The binder covers a largely helical patch on a DUF3303 domain-containing protein from a Gemmatimonadota bacterium, where nonpolar side chains lie among a few charged ones. The binder is a nanobody of 118 residues.

Target sequence: MVTNVISFDISKPYAYWKSAFDKASGFLADAGFELIYVGHTVTDESKCILIIRTPTVEALEAFMGQEALQPVMIESGHILESTKTVSCAG

Starting nanobody: QVQLVESGGGLVQPGGSLRLSCAASGFTSRKGLMNWYRQVPGQGLEWVTSILGEELDFYADSVKGRFTVSRDNPKSTVSLQMNSLKPEDTGVYYCMALQLSGNFKQHWGQGTQVTVSS

Predicted starting complex, target first:
């Protein structure tokens, strides 16, 4: 298992994005993922942080790279090109 | 084996309504992302709407307020209610199911023709 710290900007209010995320987050377990943290920076609600444990880095990359998910992510407010991922051991 | 069959297409006048259905076998719609796409004449394939579960739905800007996607999980069907239809909505409408586990396979139906013309 690896711990992935994922940051991205959102184009919608955080509450809007979070509502969509909460409805979708149950499917993370279907992918073998574990949600550790979801939130935003203290100073900027448009800067979101996810911490997700995944079996491998490749599993996260495969999930995030699905083109069919892009319209859903964009409509929820996720600015795809802003996404940064730091994968951590330990 | 997953099969998707669309139905409900037809010819309708501008301002009219149609209801499309997508019957899925071998795929539990509750566990995947169900999508409608359309092929508009002279254009590429265009995303129309997606539904995850029963309550998380999103729409392309061109159809917001006019189209409503819904899901009947006991019957394994997804429906698209299309109101206030315009000539630019003319096209072949495809249902697509995306598996959200494993290899993320896409399963496509054969499409149903919608024609909006006077």
């Amino acid at each position: 298992m690896v711990t992935n710290v994922i940051s991205f900007d959102i184009s919608k209010p955080y509450a809007y994005w979070k509502s969509a995320f909460d409805k979708a987050s149950g499917f993370l377990a279907d992918a073998g993922f574990e949600l550790i943290y979801v939130g935003h920076t203290v100073t900027d609600e448009s800067k979101c942080i996810l911490i997700i444990r995944t079996p491998t880095v490749e599993a996260l990359e495969a999930f995030m790279g699905q083109e069919a998910l892009q319209p859903v992510m964009i409509e929820s407010g996720h600015i795809l090109e802003s996404t940064k991922t730091v994968s951590c051991a330990g | 084996q997953v099969q998707l069959v669309e139905s409900g297409g037809g010819l309708v006048q501008p301002g009219g309504s149609l209801r499309l259905s997508c019957a899925a076998s071998g795929f539990t719609s509750r566990k995947g992302l169900m999508n409608w796409y359309r092929q508009v004449p002279g254009q590429g394939l265009e995303w129309v709407t997606s539904i995850l579960g029963e309550e998380l739905d999103f729409y392309a800007d061109s159809v917001k307020g006019r189209f409503t996607v819904s899901r009947d999980n006991p019957k394994s069907t997804v429906s698209l209610q299309m109101n206030s239809l315009k000539p630019e909505d003319t096209g072949v409408y495809y249902c697509m199911a995306l598996q959200l586990s494993g290899n993320f396979k896409q399963h496509w139906g054969q499409g149903t023709q919608v024609t909006v013309s006077s």

Residues are numbered sequentially along each chain, without an antibody numbering scheme. One stretch of the target presents Ala20, Lys23, Ala24, Phe27 and Asp30, and another presents Phe63, Gln66, Leu69, Pro71, Val72 and Glu75. All structures and binding outcomes here are computational estimates, and none has been measured. Each mutant is made from the current lead, initially the starting nanobody, and its substitutions are kept only if it improves on that lead.

## Mutant 1: K31R and L56F

Binder Lys31, in CDR1, has no steady partner, while Leu56, in CDR2, rests on target Ala20, Lys23 and Ala24. Together, K31R and L56F are predicted to render the binder far less potent at binding. Arg31 forms a salt bridge with target Asp30, and Phe56 loses target Ala24. The ion pair apparently cannot offset the cost, which could come from either substitution.

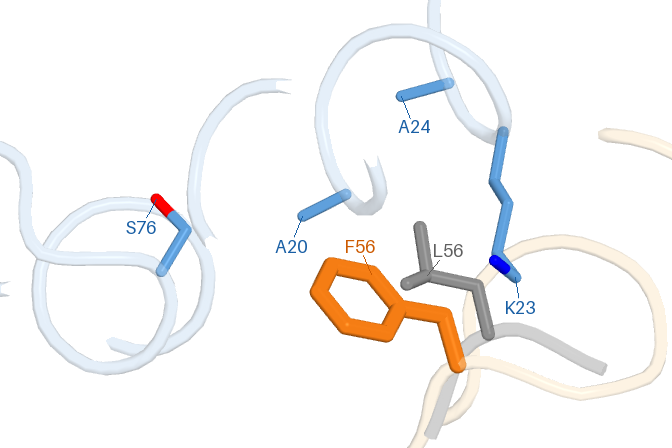
L56F is shown with the old side chain in gray, the new one in orange, and target Ala20, Lys23, Ala24 and Ser76 in blue. In every panel, a dashed line is a polar contact in that particular model; the description keeps to bonds found in a majority of the models.

## Mutant 2: F58E

Phe58, in CDR2, lies against target Val72, Glu75 and Ser76. Following F58E, the binder is expected to bind less tightly. Glu58 keeps the first two contacts but brings its negative charge close to target Glu75, so repulsion is a likely cause.

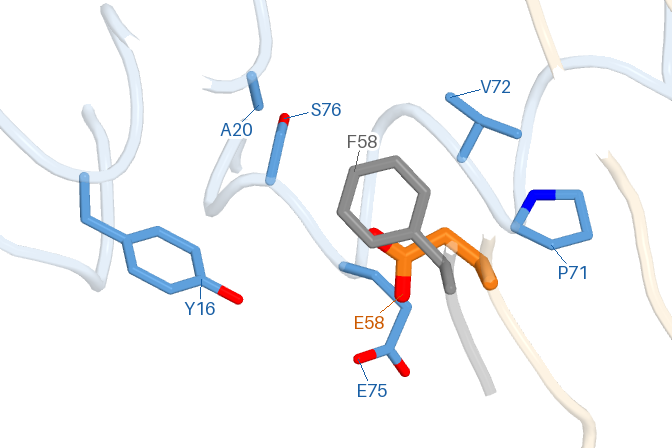
F58E is shown near target Pro71, Val72, Glu75 and Ser76.

## Mutant 3: S50D

Ser50, in CDR2, just grazes target Val72. Computation places S50D far below the current lead. No reliable bound arrangement emerges, perhaps because a carboxylate is costly to strip of water beside a nonpolar surface.

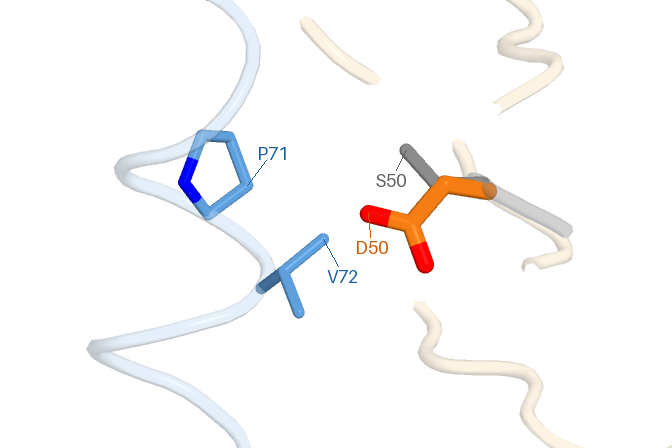
S50D appears beside target Pro71 and Val72.

## Mutant 4: L56M, L98W and L100F

Three binder leucines change: Leu56 on target Ala20, Lys23 and Ala24, and CDR3 residues Leu98 and Leu100 on target Leu69 and Phe27, respectively. The substitutions render the binder far weaker in predicted binding. The complex cannot be modelled with confidence. Added bulk may crowd the interface, but no single change can be blamed.

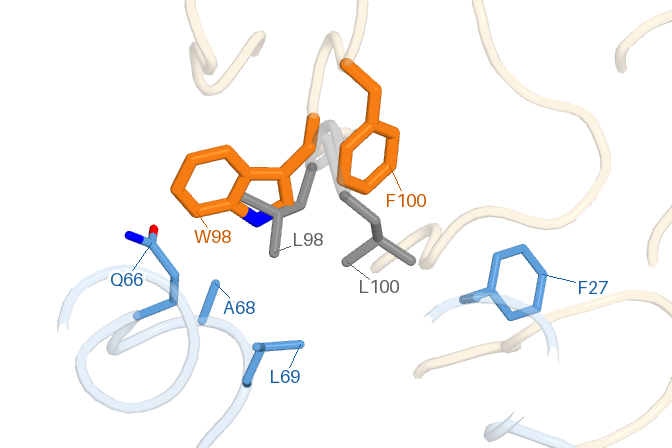
L100F and L98W are overlaid on the earlier pose, with target Phe27, Gln66, Ala68 and Leu69.

## Mutant 5: L98D and S101H

In CDR3, Leu98 touches target Leu69 and Ser101 brushes target Asp30. Following L98D and S101H, the binder is expected to bind far less tightly. Its placement becomes uncertain. Putting a charge into a contact between leucines is a plausible cause, although the histidine may contribute.

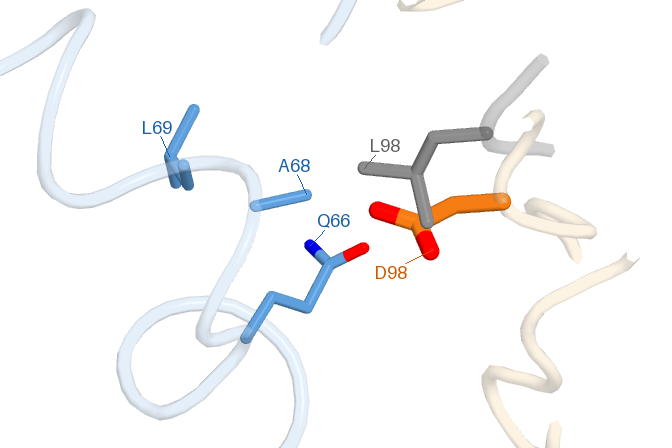
L98D is shown with target Gln66, Ala68 and Leu69.

## Mutant 6: L100Y

Binder Leu100 sits against target Phe27. Modelling places L100Y about level with the current lead, so leucine stays. Tyr100 touches target Ala31 instead, while binder Phe104 picks up target Phe27 and binder Leu98 reaches target Gln66. The contacts seem to be redistributed with little net benefit.

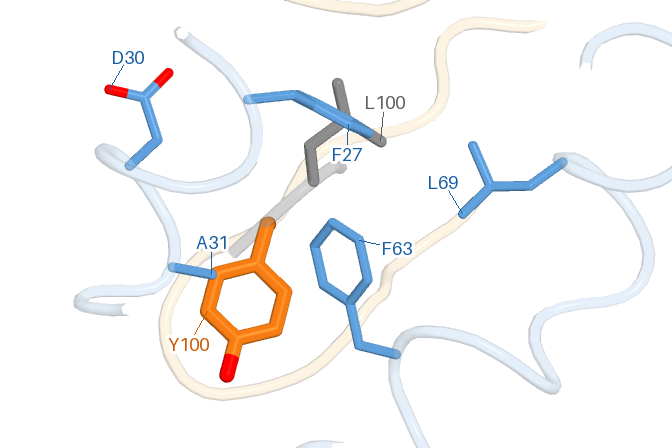
L100Y appears among target Phe27, Asp30, Ala31, Phe63 and Leu69.

## Mutant 7: L52F, L98I and F104Q

Leu52, in CDR2, covers target Ala24 and Phe27. In CDR3, Leu98 meets target Leu69, and Phe104 meets target Ala62, Phe63 and Gln66. The three substitutions are predicted to render the binder far less potent. No dependable pose is found, possibly because three nonpolar contacts are reshaped at once.

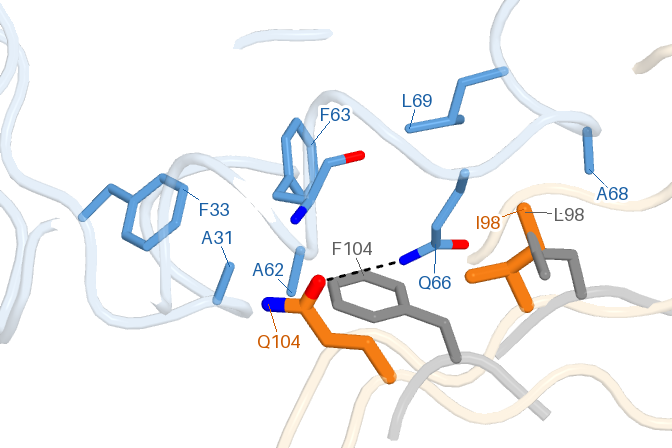
F104Q and L98I are shown near target Ala62, Phe63, Gln66 and Leu69.

## Mutant 8: L56F

Binder Leu56, which contacts target Ala20, Lys23 and Ala24, now changes alone. Following L56F, binding is expected to be far weaker. The model offers no trustworthy contacts to explain this, but the rigid ring appears poorly accommodated in the starting sequence.

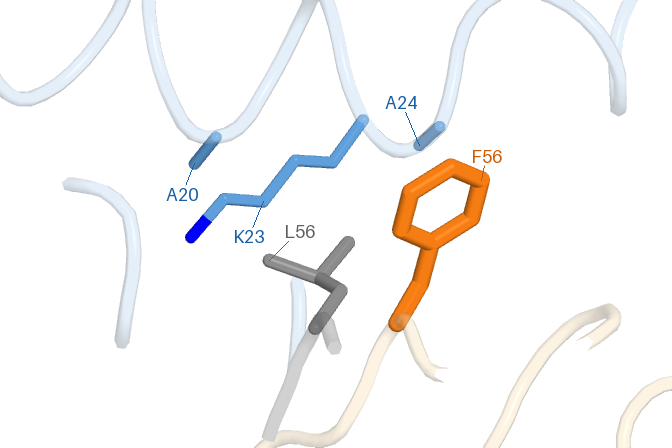
L56F appears beside target Ala20, Lys23 and Ala24.

## Mutant 9: L56F and L100F

The same Leu56 substitution is paired with one at binder Leu100, the neighbor of target Phe27. Computation places the pair above the current lead, and both are carried forward.

Phe56 now lies on target Tyr16, Ser19, Ala20 and Lys23, while Phe100 spans target Phe27, Asp30, Ala31 and Phe63. Binder Leu33 and Leu98 also close on target Phe27. Since L56F alone is harmful, L100F makes the difference here, perhaps by seating the binder so that both rings find aromatic partners.

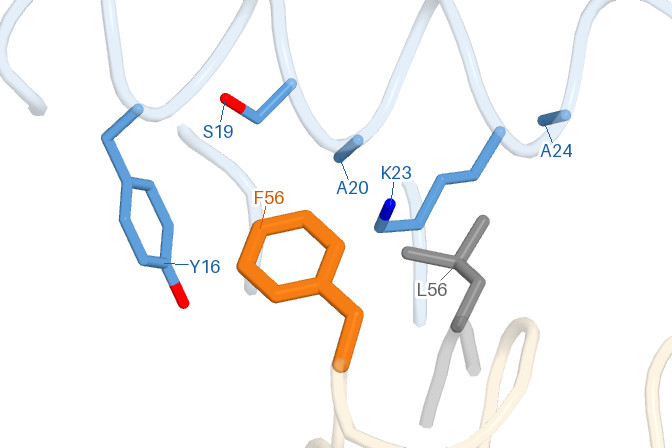
L56F is shown with target Tyr16, Ser19, Ala20, Lys23 and Ala24.

## Mutant 10: L52S, F58L and F104Y

Binder Leu52 now touches target Lys23 and Ala24; Phe58 touches target Val72, Glu75 and Ser76; and Phe104 touches target Phe27, Phe63, Gln66 and Leu69. These substitutions render the binder far less potent in the prediction. No convincing complex forms. Lost nonpolar surface in CDR2 may matter, though the effects cannot be separated.

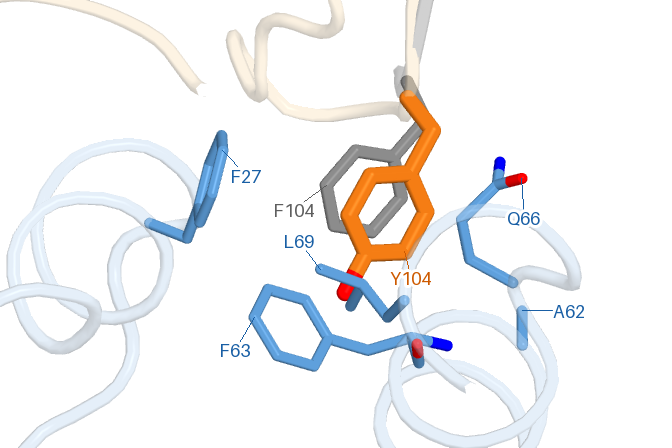
F104Y is overlaid on the earlier pose, near target Phe27, Phe63, Gln66 and Leu69.

## Mutant 11: E55D and G102P

Neither Glu55 in CDR2 nor Gly102 in CDR3 holds a steady target contact. Following E55D and G102P, the binder is expected to bind far less tightly. Asp55 gains a salt bridge to target Lys23, but binder Leu33 and Leu98 leave target Phe27. Proline, which makes no lasting contact itself, may distort the loop.

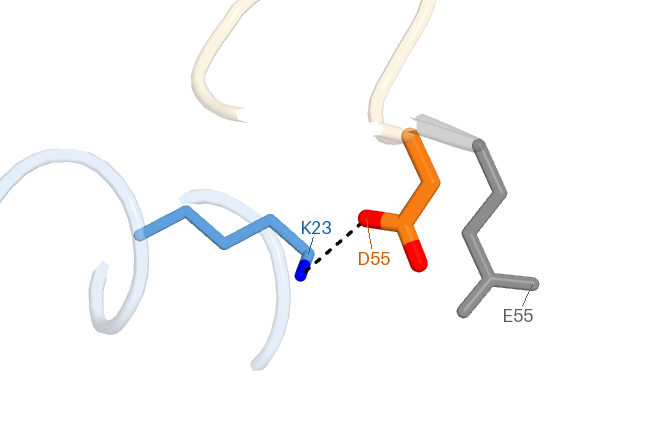
E55D appears beside target Lys23.

## Mutant 12: G102P

Binder Gly102, with no regular target partner, changes alone. Modelling places G102P far below the current lead. Although binder Ser101 gains target Asp30, binder Leu33 and Leu98 again lose target Phe27. Glycine allows backbone angles that proline forbids, so it probably helps position its neighbors.

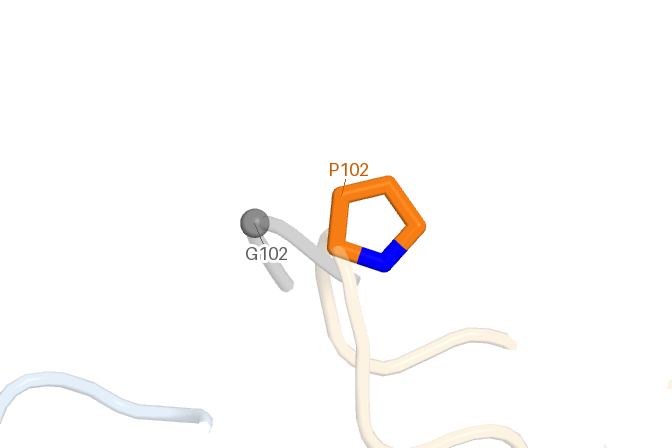
G102P is shown with no target residue near enough to draw.

## Mutant 13: K31R and G102P

Binder Lys31 and Gly102 both lack persistent target contacts. K31R with G102P is predicted to render the binder far less potent. Arg31 reaches target Phe27, but binder Leu33 loses it, and Phe56 slips off target Tyr16 and Ser19. The proline could account for the decline by itself.

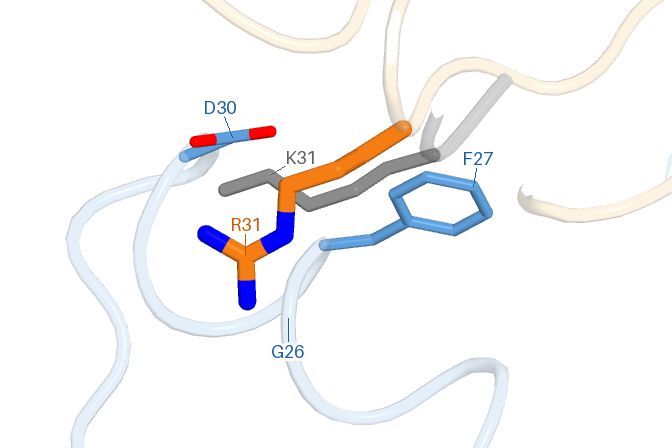
K31R appears with target Gly26, Phe27 and Asp30.

## Mutant 14: K31I, S50Y and F100K

Binder Lys31 has no fixed partner, Ser50 skims target Val72, and Phe100 contacts target Phe27, Asp30, Ala31 and Phe63. Following the three substitutions, predicted binding is far weaker. The pose is unresolved. Losing the ring at position 100 and crowding position 50 are both possible reasons.

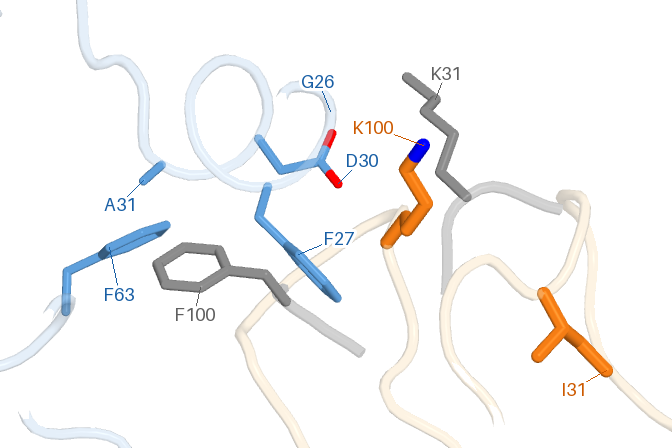
F100K and K31I are overlaid on the earlier pose, near target Phe27, Asp30, Ala31 and Phe63.

## Mutant 15: F104I

Binder Phe104 nestles among target Phe27, Phe63, Gln66 and Leu69. Computation places F104I far below the current lead. Ile104 retains only target Phe63 and Gln66, and binder Leu98 loses target Phe27. In this lead, the ring seems to hold a nonpolar cluster together.

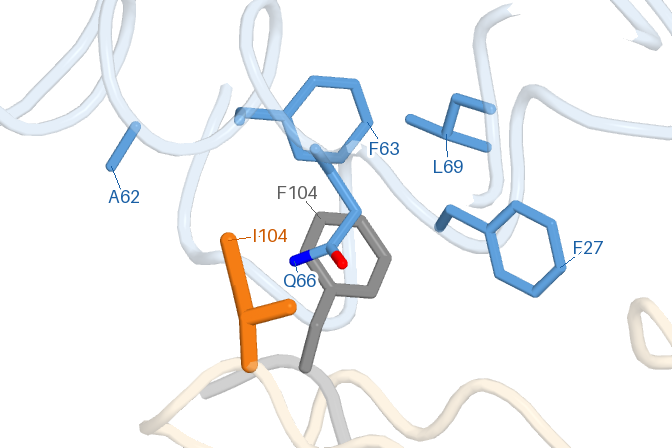
F104I is shown among target Phe27, Ala62, Phe63, Gln66 and Leu69.

## Mutant 16: E55D, F58V and F104I

The same Phe104 substitution joins changes at binder Glu55, which has no steady partner, and Phe58, which lies on target Val72, Glu75 and Ser76. Together they are predicted to render the binder more potent, and all three are carried forward.

Asp55 pairs with target Lys23, Val58 touches target Pro71, Val72 and Glu75, and Ile104 meets target Ala62, Phe63 and Gln66. Binder Phe56 gains target Val72 and Glu75, perhaps using room left by the smaller valine. Because F104I alone is harmful, one or both CDR2 substitutions evidently compensate.

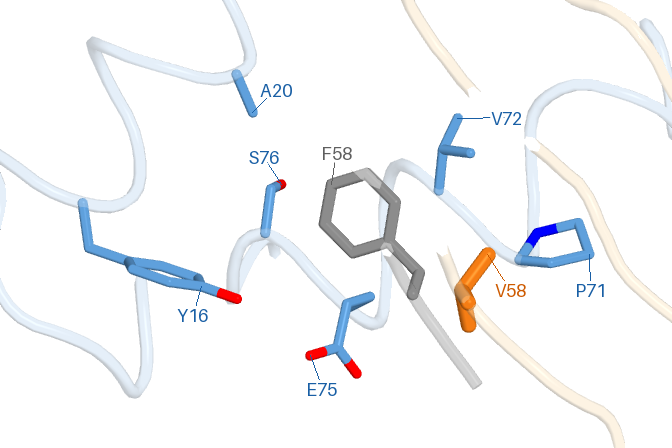
F58V appears with target Tyr16, Ala20, Pro71, Val72, Glu75 and Ser76.

## Mutant 17: G32L, F100K and I104Y

Gly32, in CDR1, grazes target Phe27; Phe100 now contacts target Phe27, Phe63 and Leu69; and Ile104 contacts target Ala62, Phe63 and Gln66. Following these substitutions, the binder is expected to bind far less tightly. Leu32 adds little contact, and Tyr104 hydrogen bonds to the backbone of target Phe27. Lys100 leaves the nonpolar cluster for target Asp30 and Ala31, a plausible but unisolated cause.

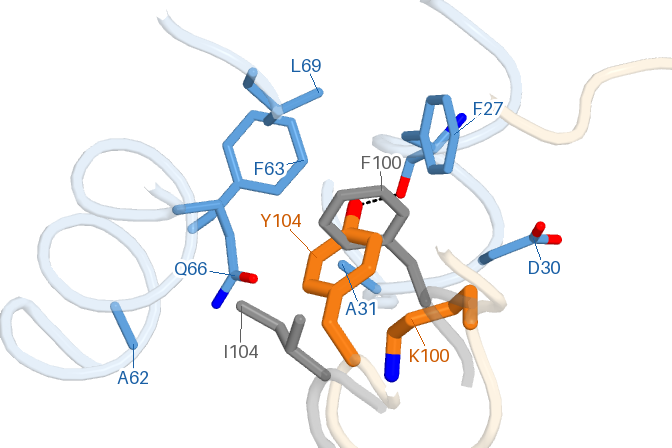
I104Y and F100K are shown near target Phe27, Asp30, Ala31, Phe63 and Gln66.

## Mutant 18: I104K

Binder Ile104 rests on target Ala62, Phe63 and Gln66. Modelling places I104K above the current lead, and it is carried forward. Lys104 makes no steady target contact, but binder Phe100 gains target Ala31 and Gln66. The lysine may turn toward water and leave that ring more room.

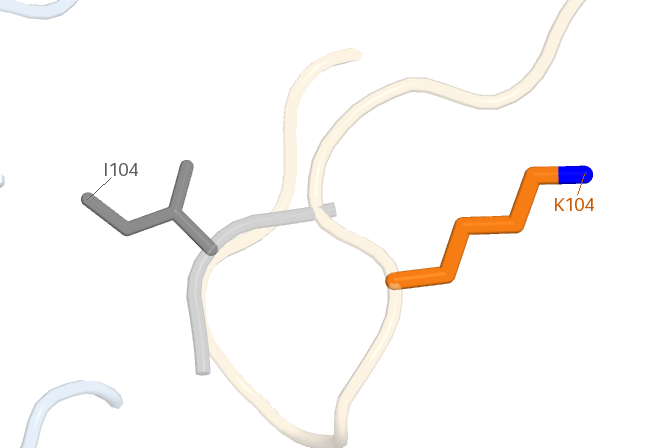
I104K is shown with the old binder overlaid on the new pose and no target residue near enough to draw.

## Mutant 19: L52V and K104I

Binder Leu52 touches target Lys23, Ala24 and Phe27, while Lys104 has no stable partner. L52V with K104I leaves predicted potency about unchanged, and the current lead stays. Val52 adds target Val72 and Ile104 regains its former partners, but binder Leu98 loses target Ala68 and Leu69. The gains and losses may cancel.

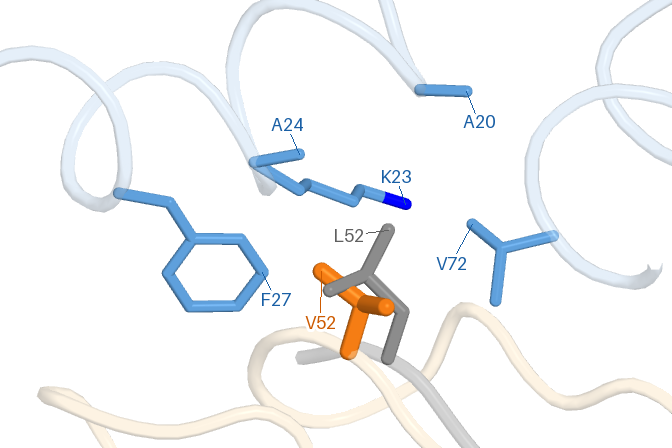
L52V appears among target Ala20, Lys23, Ala24, Phe27 and Val72.

## What the target wants from a binder

The best design is mutant 18, which carries E55D, L56F, F58V, L100F and F104K and is predicted to bind far better than the starting nanobody.

Final sequence: QVQLVESGGGLVQPGGSLRLSCAASGFTSRKGLMNWYRQVPGQGLEWVTSILGEDFDVYADSVKGRFTVSRDNPKSTVSLQMNSLKPEDTGVYYCMALQFSGNKKQHWGQGTQVTVSS

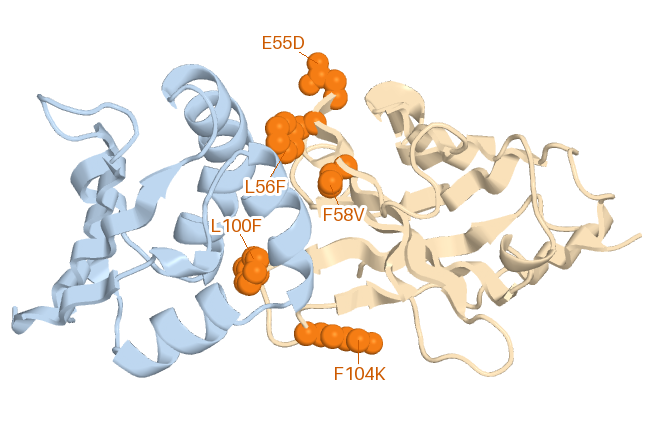
The final complex shows the target in pale blue and the binder in pale orange, with side chains that differ from the start as orange spheres.

The predictions favor a mostly nonpolar face built around two aromatic rings. In the confidently modelled final complex, binder Phe100 lies among target Phe27, Phe63 and Leu69, while binder Phe56 bridges from target Tyr16, Ala20 and Lys23 to Val72, Glu75 and Ser76. The ring at 56 is favored only in designs that also have the ring at 100.

Around them, binder Leu33 and Leu52 flank target Phe27, Leu98 covers target Ala68 and Leu69, and Val58 and framework Trp47 meet target Pro71. The salt bridge from binder Asp55 is not among the final steady contacts, so packing appears to carry the interface. Binder position 104 depends on context: phenylalanine is strongly preferred to isoleucine before Asp55 and Val58 arrive, whereas afterward a lysine with no steady contact outperforms isoleucine.

The predictions disfavor aspartate at binder position 50, glutamate at 58 and proline in place of Gly102. Charges at 98 and 100 also look unfavorable, though they appear only alongside other substitutions. A new salt bridge or hydrogen bond does not by itself ensure a predicted gain, and a substitution that is harmful alone can belong to a favored combination.